Mutating a minibinder against a ragweed germin-like protein

The target is the germin-like protein of Ambrosia artemisiifolia.

Target sequence: MARIDYAPGGLNPPHTHPRATEIVFVLEGELDVGFMTIENKLFSKTIMKGEIFTFPRGLIHFQINNGNVSATIIAAFNNQFPGTQRVVTAMFASSPTIEDVVLTKTFQVGTKEEKKVKSRLAPKNMSSSPSSFSSTIRPMRYSSLIIHYFFIFLNTLYVINF

Starting binder sequence: MDTARFDEYAIEGFTKEELEALLKALREYIKKYERLLKEDPDNEYALDALRALREMRSDLEAYLKDPGGNGEFSEPPEYFRRRFRRRRQ

Predicted starting complex, target first:
Amino acid sequence: MARIDYAPGGLNPPHTHPRATEIVFVLEGELDVGFMTIENKLFSKTIMKGEIFTFPRGLIHFQINNGNVSATIIAAFNNQFPGTQRVVTAMFASSPTIEDVVLTKTFQVGTKEEKKVKSRLAPKNMSSSPSSFSSTIRPMRYSSLIIHYFFIFLNTLYVINF
Amino acid sequence: MDTARFDEYAIEGFTKEELEALLKALREYIKKYERLLKEDPDNEYALDALRALREMRSDLEAYLKDPGGNGEFSEPPEYFRRRFRRRRQ
């Protein structure tokens, strides 16, 4: 289980957990959540304190705090190794990167704009230490057993910000 | 991305009140999904949700019944001190 704080405007962008179903439970505030079916149908809701929302295994989903107050949630998974794949990172910041022609044809954009997106998302900035201007990635407490169960999630926390 | 802040905790990093609130919600939502599946028994998303909610409820019920003795709440990184995970008895 993990505690997640969403500042006003905080976004967990579209991603998937290939090996687990996720639930979120709201401790404080409210959160806008949704998932996409394989038929591209969006199910979304605003959830509040005491409510649960379920993200089916492997489906693309997201959370955002569109409110003016912080939200705090519990996230739980039915697998110790859920996996996490962020859609935008996979498409624009893979190693090696997807060839430009694949992305320009897929998104129907020019090469210049497509390369700008790759440049903004590139993991090559070695941000091994927290940035002073970003949301602070908290040091994992040694008591957080979740670190070992969600090792893949920890990698996303270390792959920050470019 | 500066959009969300993560605090990753072991289950012992949550208060008893927080875990009891979660358990109450798990029980409520299990009933909601059970009723939905009576009316729509082939809903694969609801079947998946119900399975996950039942697993999480069972794990949380077991934890609250026997929190693994007092030493199991200490903060050292014990994933590899565990000779085993928890003593359920």
């Amino acid at each position: 289980m993990a505690r997640i704080d969403y500042a006003p405007g905080g976004l967990n962008p579209p991603h998937t957990h290939p090996r687990a179903t996720e639930i979120v439970f709201v401790l404080e505030g409210e959160l806008d959540v949704g998932f996409m079916t394989i038929e591209n149908k969006l199910f979304s809701k605003t959830i509040m304190k005491g409510e649960i929302f379920t993200f089916p295994r492997g489906l693309i989903h997201f959370q955002i705090n569109n409110g003016n107050v912080s939200a705090t949630i519990i996230a739980a998974f039915n697998n110790q190794f859920p996996g996490t794949q962020r859609v935008v990172t996979a498409m624009f910041a893979s190693s090696p990167t997807i060839e430009d022609v694949v992305l320009t044809k897929t998104f129907q954009v020019g090469t210049k704009e497509e390369k700008k997106v790759k440049s903004r998302l590139a993991p090559k900035n070695m941000s091994s230490s927290p940035s002073s201007f970003s949301s602070t990635i908290r040091p994992m407490r040694y008591s957080s057993l979740i670190i070992h169960y969600f090792f893949i999630f920890l990698n996303t926390l270390y792959v920050i910000n470019f | 991305m500066d959009t969300a802040r993560f605090d990753e905790y072991a289950i012992e990093g949550f208060t008893k009140e927080e875990l009891e609130a979660l358990l109450k919600a798990l029980r409520e939502y299990i009933k909601k999904y059970e009723r939905l599946l009576k009316e729509d028994p082939d809903n694969e998303y609801a079947l998946d949700a119900l399975r996950a909610l039942r697993e999480m409820r069972s794990d949380l019920e077991a934890y609250l019944k026997d929190p693994g003795g007092n030493g199991e709440f200490s903060e050292p990184p014990e994933y590899f001190r565990r000779r085993f995970r928890r003593r359920r008895q």

Every structure and outcome here is a computed prediction, plausible but untested by experiment.

Q: Judge the binder mutant Ile11Asn/Tyr29Arg/Tyr45Phe: does predicted binding drop?

A: Yes, it drops, so the starting design remains the parent. In a different pose, Asn11 gives up isoleucine's contact with target Met1. Arg29 still touches target Ile52 but loses the hydrogen bond to its backbone and the contact with neighboring Glu51. Phe45 keeps target Pro56 and Leu59 but leaves Thr37. Any of these losses could matter.

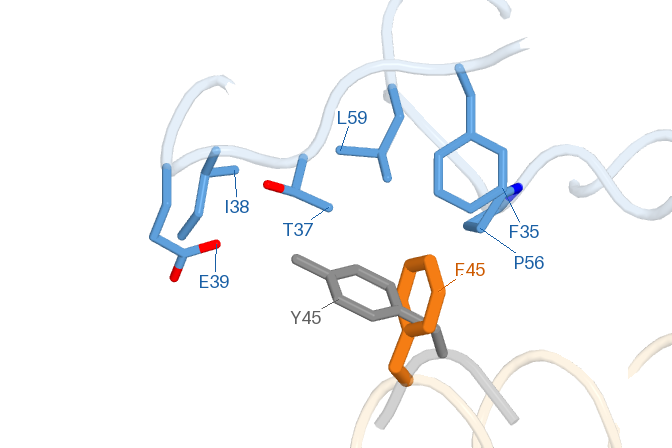
Tyr45Phe near target Thr37, Pro56 and Leu59, with the old side chain gray, the new one orange and target residues blue. Throughout, dashed lines are the polar contacts of just the one model drawn; a bond that most other predictions lack is treated as absent in the text.

Q: Might Glu8Ile/Phe14Leu be expected to bind more poorly?

A: No; binding should be similar, and the parent stays. Ile8 trades target Ala2 for the hydrophobic Ile4, Leu154 and Leu157. The smaller Leu14 keeps target Arg3 and Ile74 but loses Met1 and Ala2, while binder Leu22 picks up that methionine. Gains and losses may cancel.

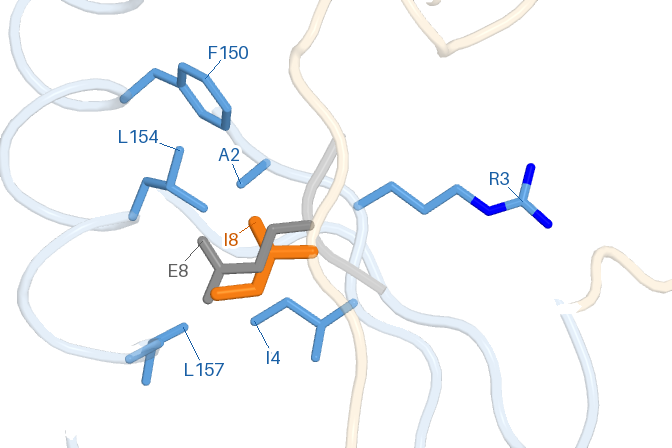
Glu8Ile near target Ala2, Ile4, Leu154 and Leu157, with the old binder overlaid on the new pose.

Q: Before I order Ala10Glu/Asp48Glu, is it predicted to hurt binding?

A: No, it is predicted to help, and this mutant becomes the parent. Glu10 makes no lasting contact. Glu48, one carbon longer than aspartate, keeps the hydrogen bond to target Thr21 and exchanges a bond to the target's Arg57 backbone for packing against Pro56. The extra reach may suit this loop, though the pose changes and neither mutation is tested alone.

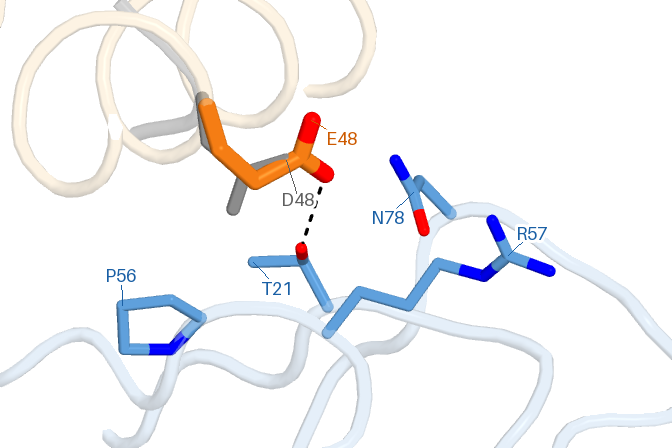
Asp48Glu beside target Thr21, Pro56 and Arg57.

Q: Could Phe14Arg/Ala21Glu cost the binder some of its modelled grip?

A: No, the modelled grip stays about the same, and the parent is kept. Arg14 loses the ring's contacts with target Met1, Ala2, Arg3 and Ile74, while Glu21 rests on target Phe25 as alanine does. The pose differs, and the contacts do not explain why the loss is tolerated.

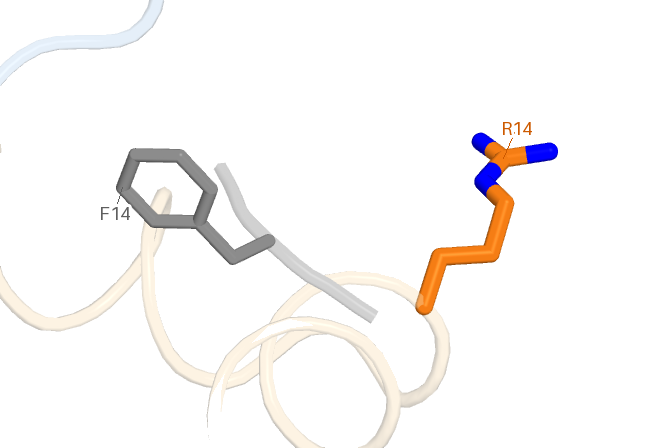
Phe14Arg, with the old binder overlaid on the new pose.

Q: Judge Asp2Asn/Arg5Phe/Glu55Asp/Phe80Arg: does predicted binding drop?

A: No, it climbs, and all four mutations carry forward. The parent's Arg5 has no stable contact. In a new pose, Phe5 lies against target Ile23, Ala76, Phe77 and Asn78 and forms backbone hydrogen bonds with target Met1 and Phe77. Asp55 loses a hydrogen bond to target Asn78, and binder positions 2 and 80 stay out of contact. Covering a largely nonpolar patch with a ring plausibly helps, but that change is not isolated.

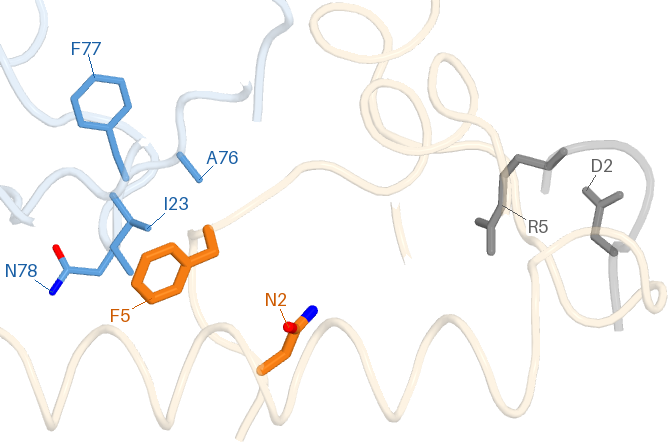
Arg5Phe and Asp2Asn with target Ile23, Ala76, Phe77 and Asn78, the old binder overlaid on the new pose.

Q: Might Tyr29Asn/Ala49Ser/Leu53His be expected to bind more poorly?

A: Yes, poorer binding is expected, so the parent stands. Tyr29 covers target Glu51 and Ile52, whereas the short Asn29 only grazes the latter. Ser49 adds a hydrogen bond to target Thr54. His53 keeps leucine's partners, target Ile23 and Ile52, but its polar ring probably suits them less well.

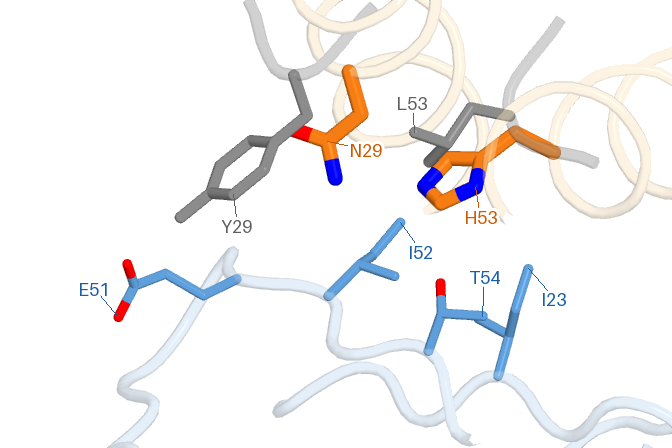
Leu53His and Tyr29Asn near target Ile23, Glu51, Ile52 and Thr54.

Q: Before I order Phe5Leu/Tyr29Ile/Leu53Glu/Arg86Tyr, is it predicted to hurt binding?

A: Yes, predicted binding suffers badly, and the mutant is dropped. Leu5 holds none of phenylalanine's contacts, Ile29 loses target Glu51, and binder position 86 remains unengaged. Glu53 leaves the two target isoleucines and hydrogen-bonds to Thr54, as might be expected of a charge avoiding a hydrophobic surface.

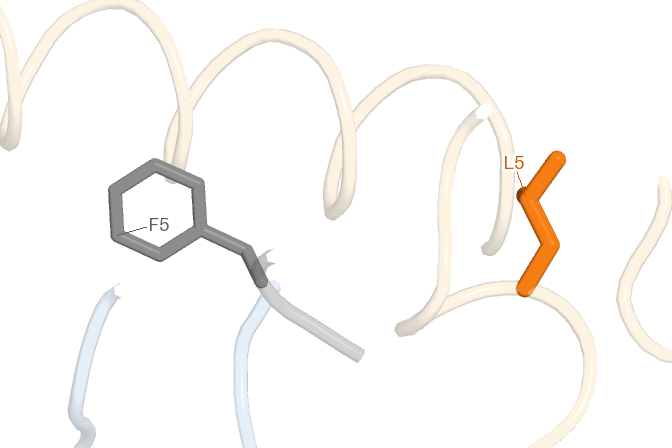
Phe5Leu, with the old binder overlaid on the new pose.

Q: Could Leu53His/Gly69Lys cost the binder some of its modelled grip?

A: Yes, the modelled grip loosens, and the parent stays. Binder position 69 has no lasting contact either way, which points to His53. It still meets target Ile23 and Ile52, but the pose shifts: binder Phe5 leaves target Ile23, and binder Ala4 leaves target Asn79 and Gln80. Keeping the same neighbors need not mean fitting them equally well.

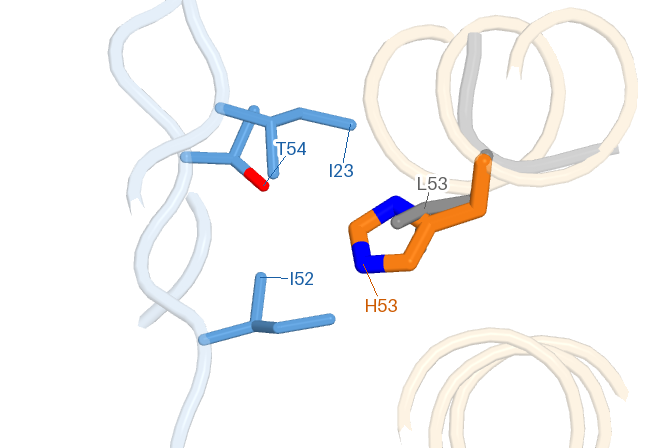
Leu53His near target Ile23, Ile52 and Thr54, with the old binder overlaid on the new pose.

Q: Judge Ala49Ser/Leu53His: does predicted binding drop?

A: Yes, it drops, and neither mutation is kept. In a different pose, Ser49 retains alanine's contact with target Thr54 and adds a hydrogen bond. That apparently cannot make up for placing histidine against target Ile23 and Ile52.

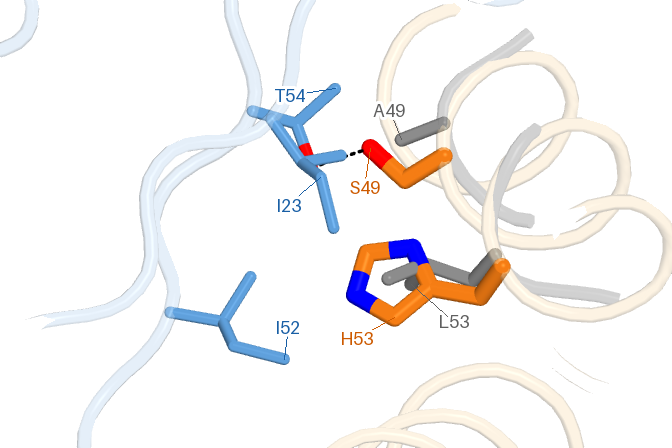
Leu53His and Ala49Ser beside target Ile23, Ile52 and Thr54.

Q: Might Tyr29Asn/Leu53His be expected to bind more poorly?

A: Yes, weaker binding is expected, leaving the parent in place. Asn29 again just brushes target Ile52, and His53 now sits on target Thr54 instead of the isoleucines. Every His53 mutant fares worse whatever accompanies it, suggesting that this patch prefers leucine.

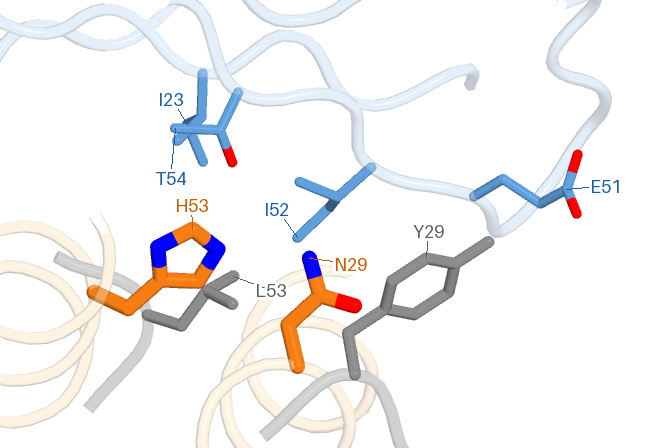
Leu53His and Tyr29Asn with target Ile23, Glu51, Ile52 and Thr54.

Q: Before I order Phe5Asn/Tyr29Asp, is it predicted to hurt binding?

A: Yes, predicted binding suffers, so the parent continues. Asn5 loses phenylalanine's packing and backbone bonds. Asp29 keeps target Ile52 but not Glu51, and the shifted pose brings binder Glu44 near the like-charged target Glu39. Replacing two rings with short polar groups probably sacrifices buried surface.

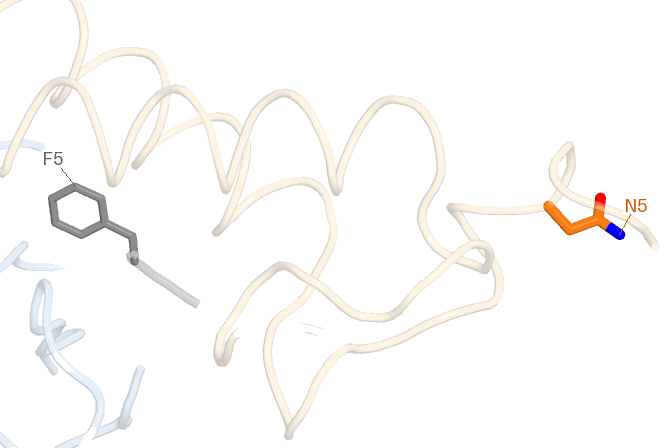
Phe5Asn, with the old binder overlaid on the new pose.

Q: Could Glu8Gly/Ile11Phe/Glu28Arg cost the binder some of its modelled grip?

A: No, the modelled grip tightens, making this the new parent. Arg28 donates a hydrogen bond to the target's Gly50 backbone, where glutamate makes no stable contact. Phe11 meets target Met1 as isoleucine does, with a broader face. Gly8 has no steady partner but may let the loop rearrange: binder Phe6 now engages target Asn78, Asn79 and Gln80, while binder Ala4 and Phe5 shed some contacts. The credit cannot be divided among the three.

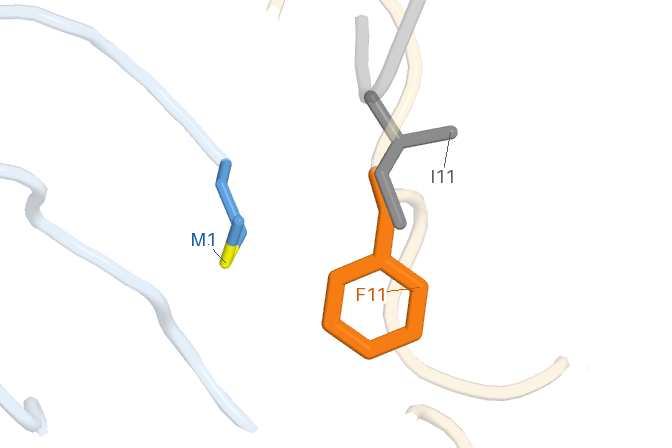
Ile11Phe beside target Met1.

Q: Judge Phe14Val/Ala25Thr/Tyr45Phe/Glu48Asp: does predicted binding drop?

A: Yes, it drops steeply, and the parent stays. The mutant cannot be placed reliably, so its contacts offer no explanation. In the parent all four positions touch the target, including Tyr45, which hydrogen-bonds to target Glu39 and the Ile38 backbone. Losing its hydroxyl may be part of the cost.

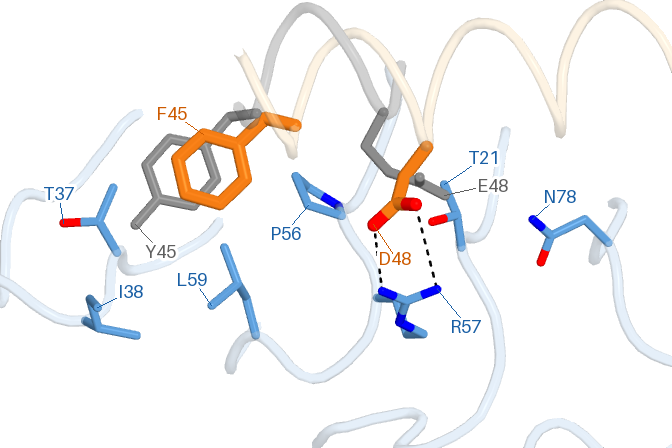
Tyr45Phe and Glu48Asp with target Thr21, Thr37, Ile38, Pro56 and Leu59.

Q: Might Ala25Pro/Arg28Gln/Arg87Gln be expected to bind more poorly?

A: Yes, far poorer binding is expected, and nothing carries forward. Pro25 keeps target Ile52 but loses target Phe25, Gln28 loses the bond to target Gly50, and binder position 87 has no steady contact either way. Proline may distort the first helix, consistent with binder Ala21 and Tyr29 also losing contacts.

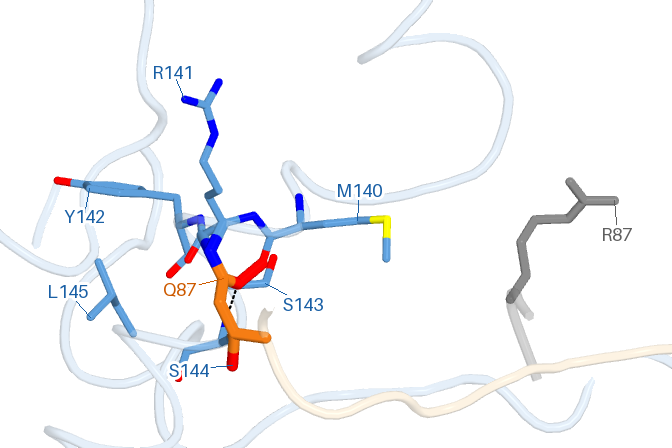
Arg87Gln with target Met140 through Leu145, the old binder overlaid on the new pose.

Q: Before I order Glu18Tyr/Lys32Glu/Phe84Leu, is it predicted to hurt binding?

A: Yes, predicted binding suffers, and the parent is retained. Glu18 forms a salt bridge with target Arg3 and touches Leu27; in a different pose, Tyr18 instead meets target Met1, Ala76 and the Phe77 backbone. Glu32 removes a like-charge pairing with target Lys45 and touches target Ile160, while binder position 84 stays unengaged. The lost salt bridge may outweigh these gains.

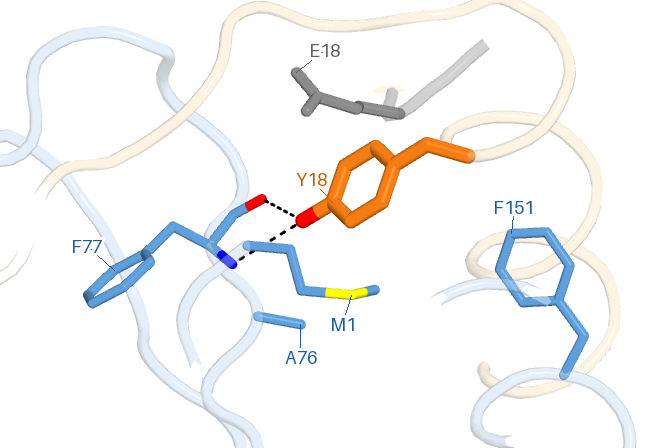
Glu18Tyr near target Met1, Ala76 and Phe77, with the old binder overlaid on the new pose.

Q: Could Phe14Glu/Glu18Arg/Tyr29His/Glu48Asp cost the binder some of its modelled grip?

A: Yes, the modelled grip loosens greatly, so the parent stands. Glu14 loses target Met1, Arg3 and Ile74, and Arg18 turns attraction to target Arg3 into likely repulsion. His29 exchanges target Glu51 for a hydrogen bond to Thr54. Asp48 leaves target Thr21 and Pro56, only skimming Arg57. Several losses probably add up.

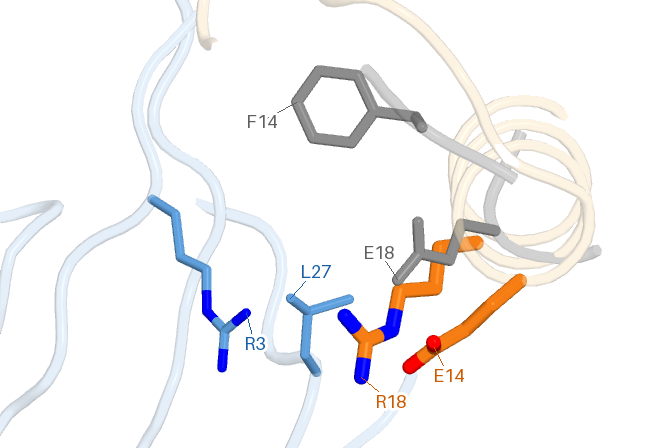
Glu18Arg and Phe14Glu with target Arg3 and Leu27, the old binder overlaid on the new pose.

Q: Judge Ala25Leu/Glu48Lys: does predicted binding drop?

A: Yes, it drops sharply, and the parent stays. No dependable pose emerges, so the cause is uncertain. Leucine may be too bulky where alanine fits against target Phe25 and Ile52, and lysine may be unable to reproduce glutamate's hydrogen bond to target Thr21.

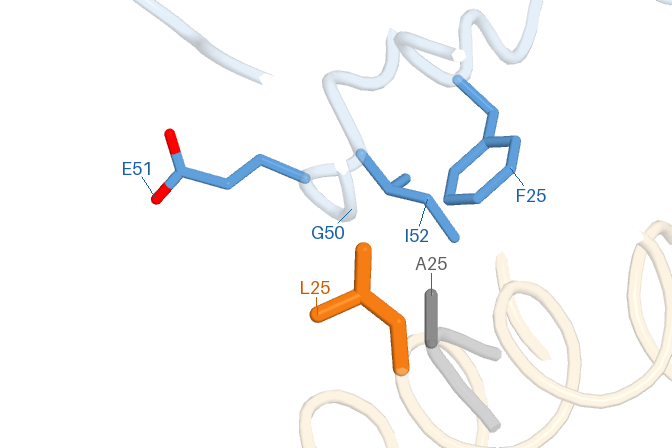
Ala25Leu near target Phe25 and Ile52, with the mutant overlaid on the parent's pose.

The best design is the Glu8Gly/Ile11Phe/Glu28Arg mutant, which inherits Ala10Glu/Asp48Glu and Asp2Asn/Arg5Phe/Glu55Asp/Phe80Arg. It is predicted to bind far better than the start, with a confidently modelled interface.

Final binder sequence: MNTAFFDGYEFEGFTKEELEALLKALRRYIKKYERLLKEDPDNEYALEALRALRDMRSDLEAYLKDPGGNGEFSEPPEYRRRRFRRRRQ

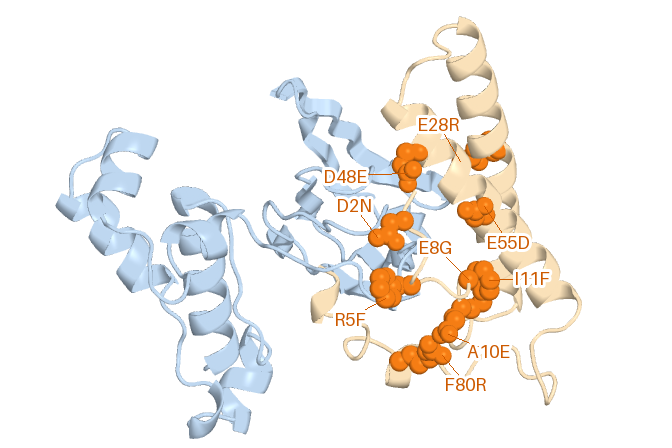
The final complex, with the target pale blue, the binder pale orange and side chains that differ from the start as orange spheres.

The predictions favor nonpolar cover for the target's strand residues Ile23, Phe25 and Ile52, supplied by binder Leu22, Leu26, Leu53, Met56 and a small Ala25, with Tyr29 alongside. They also favor an aromatic binder loop, with Phe5, Phe6 and Tyr9 along target residues 76 to 80 and Phe11 on target Met1. Binder Phe14 joins them but appears more replaceable.

Around this core, the favored polar pairs are binder Glu18 with target Arg3, binder Arg81 with target Asp5, binder Arg28 with the target's Gly50 backbone, binder Tyr45 with target Ile38 and Glu39, and binder Glu48 with target Thr21. In the binder, the predictions argue against polar residues at 53, bulk or proline at 25, losing Phe5, Tyr29 or Tyr45, removing the acid at 18, and shortening or reversing the acid at 48. All of these lessons come from combined mutations, and the preference for Leu53 has the firmest support.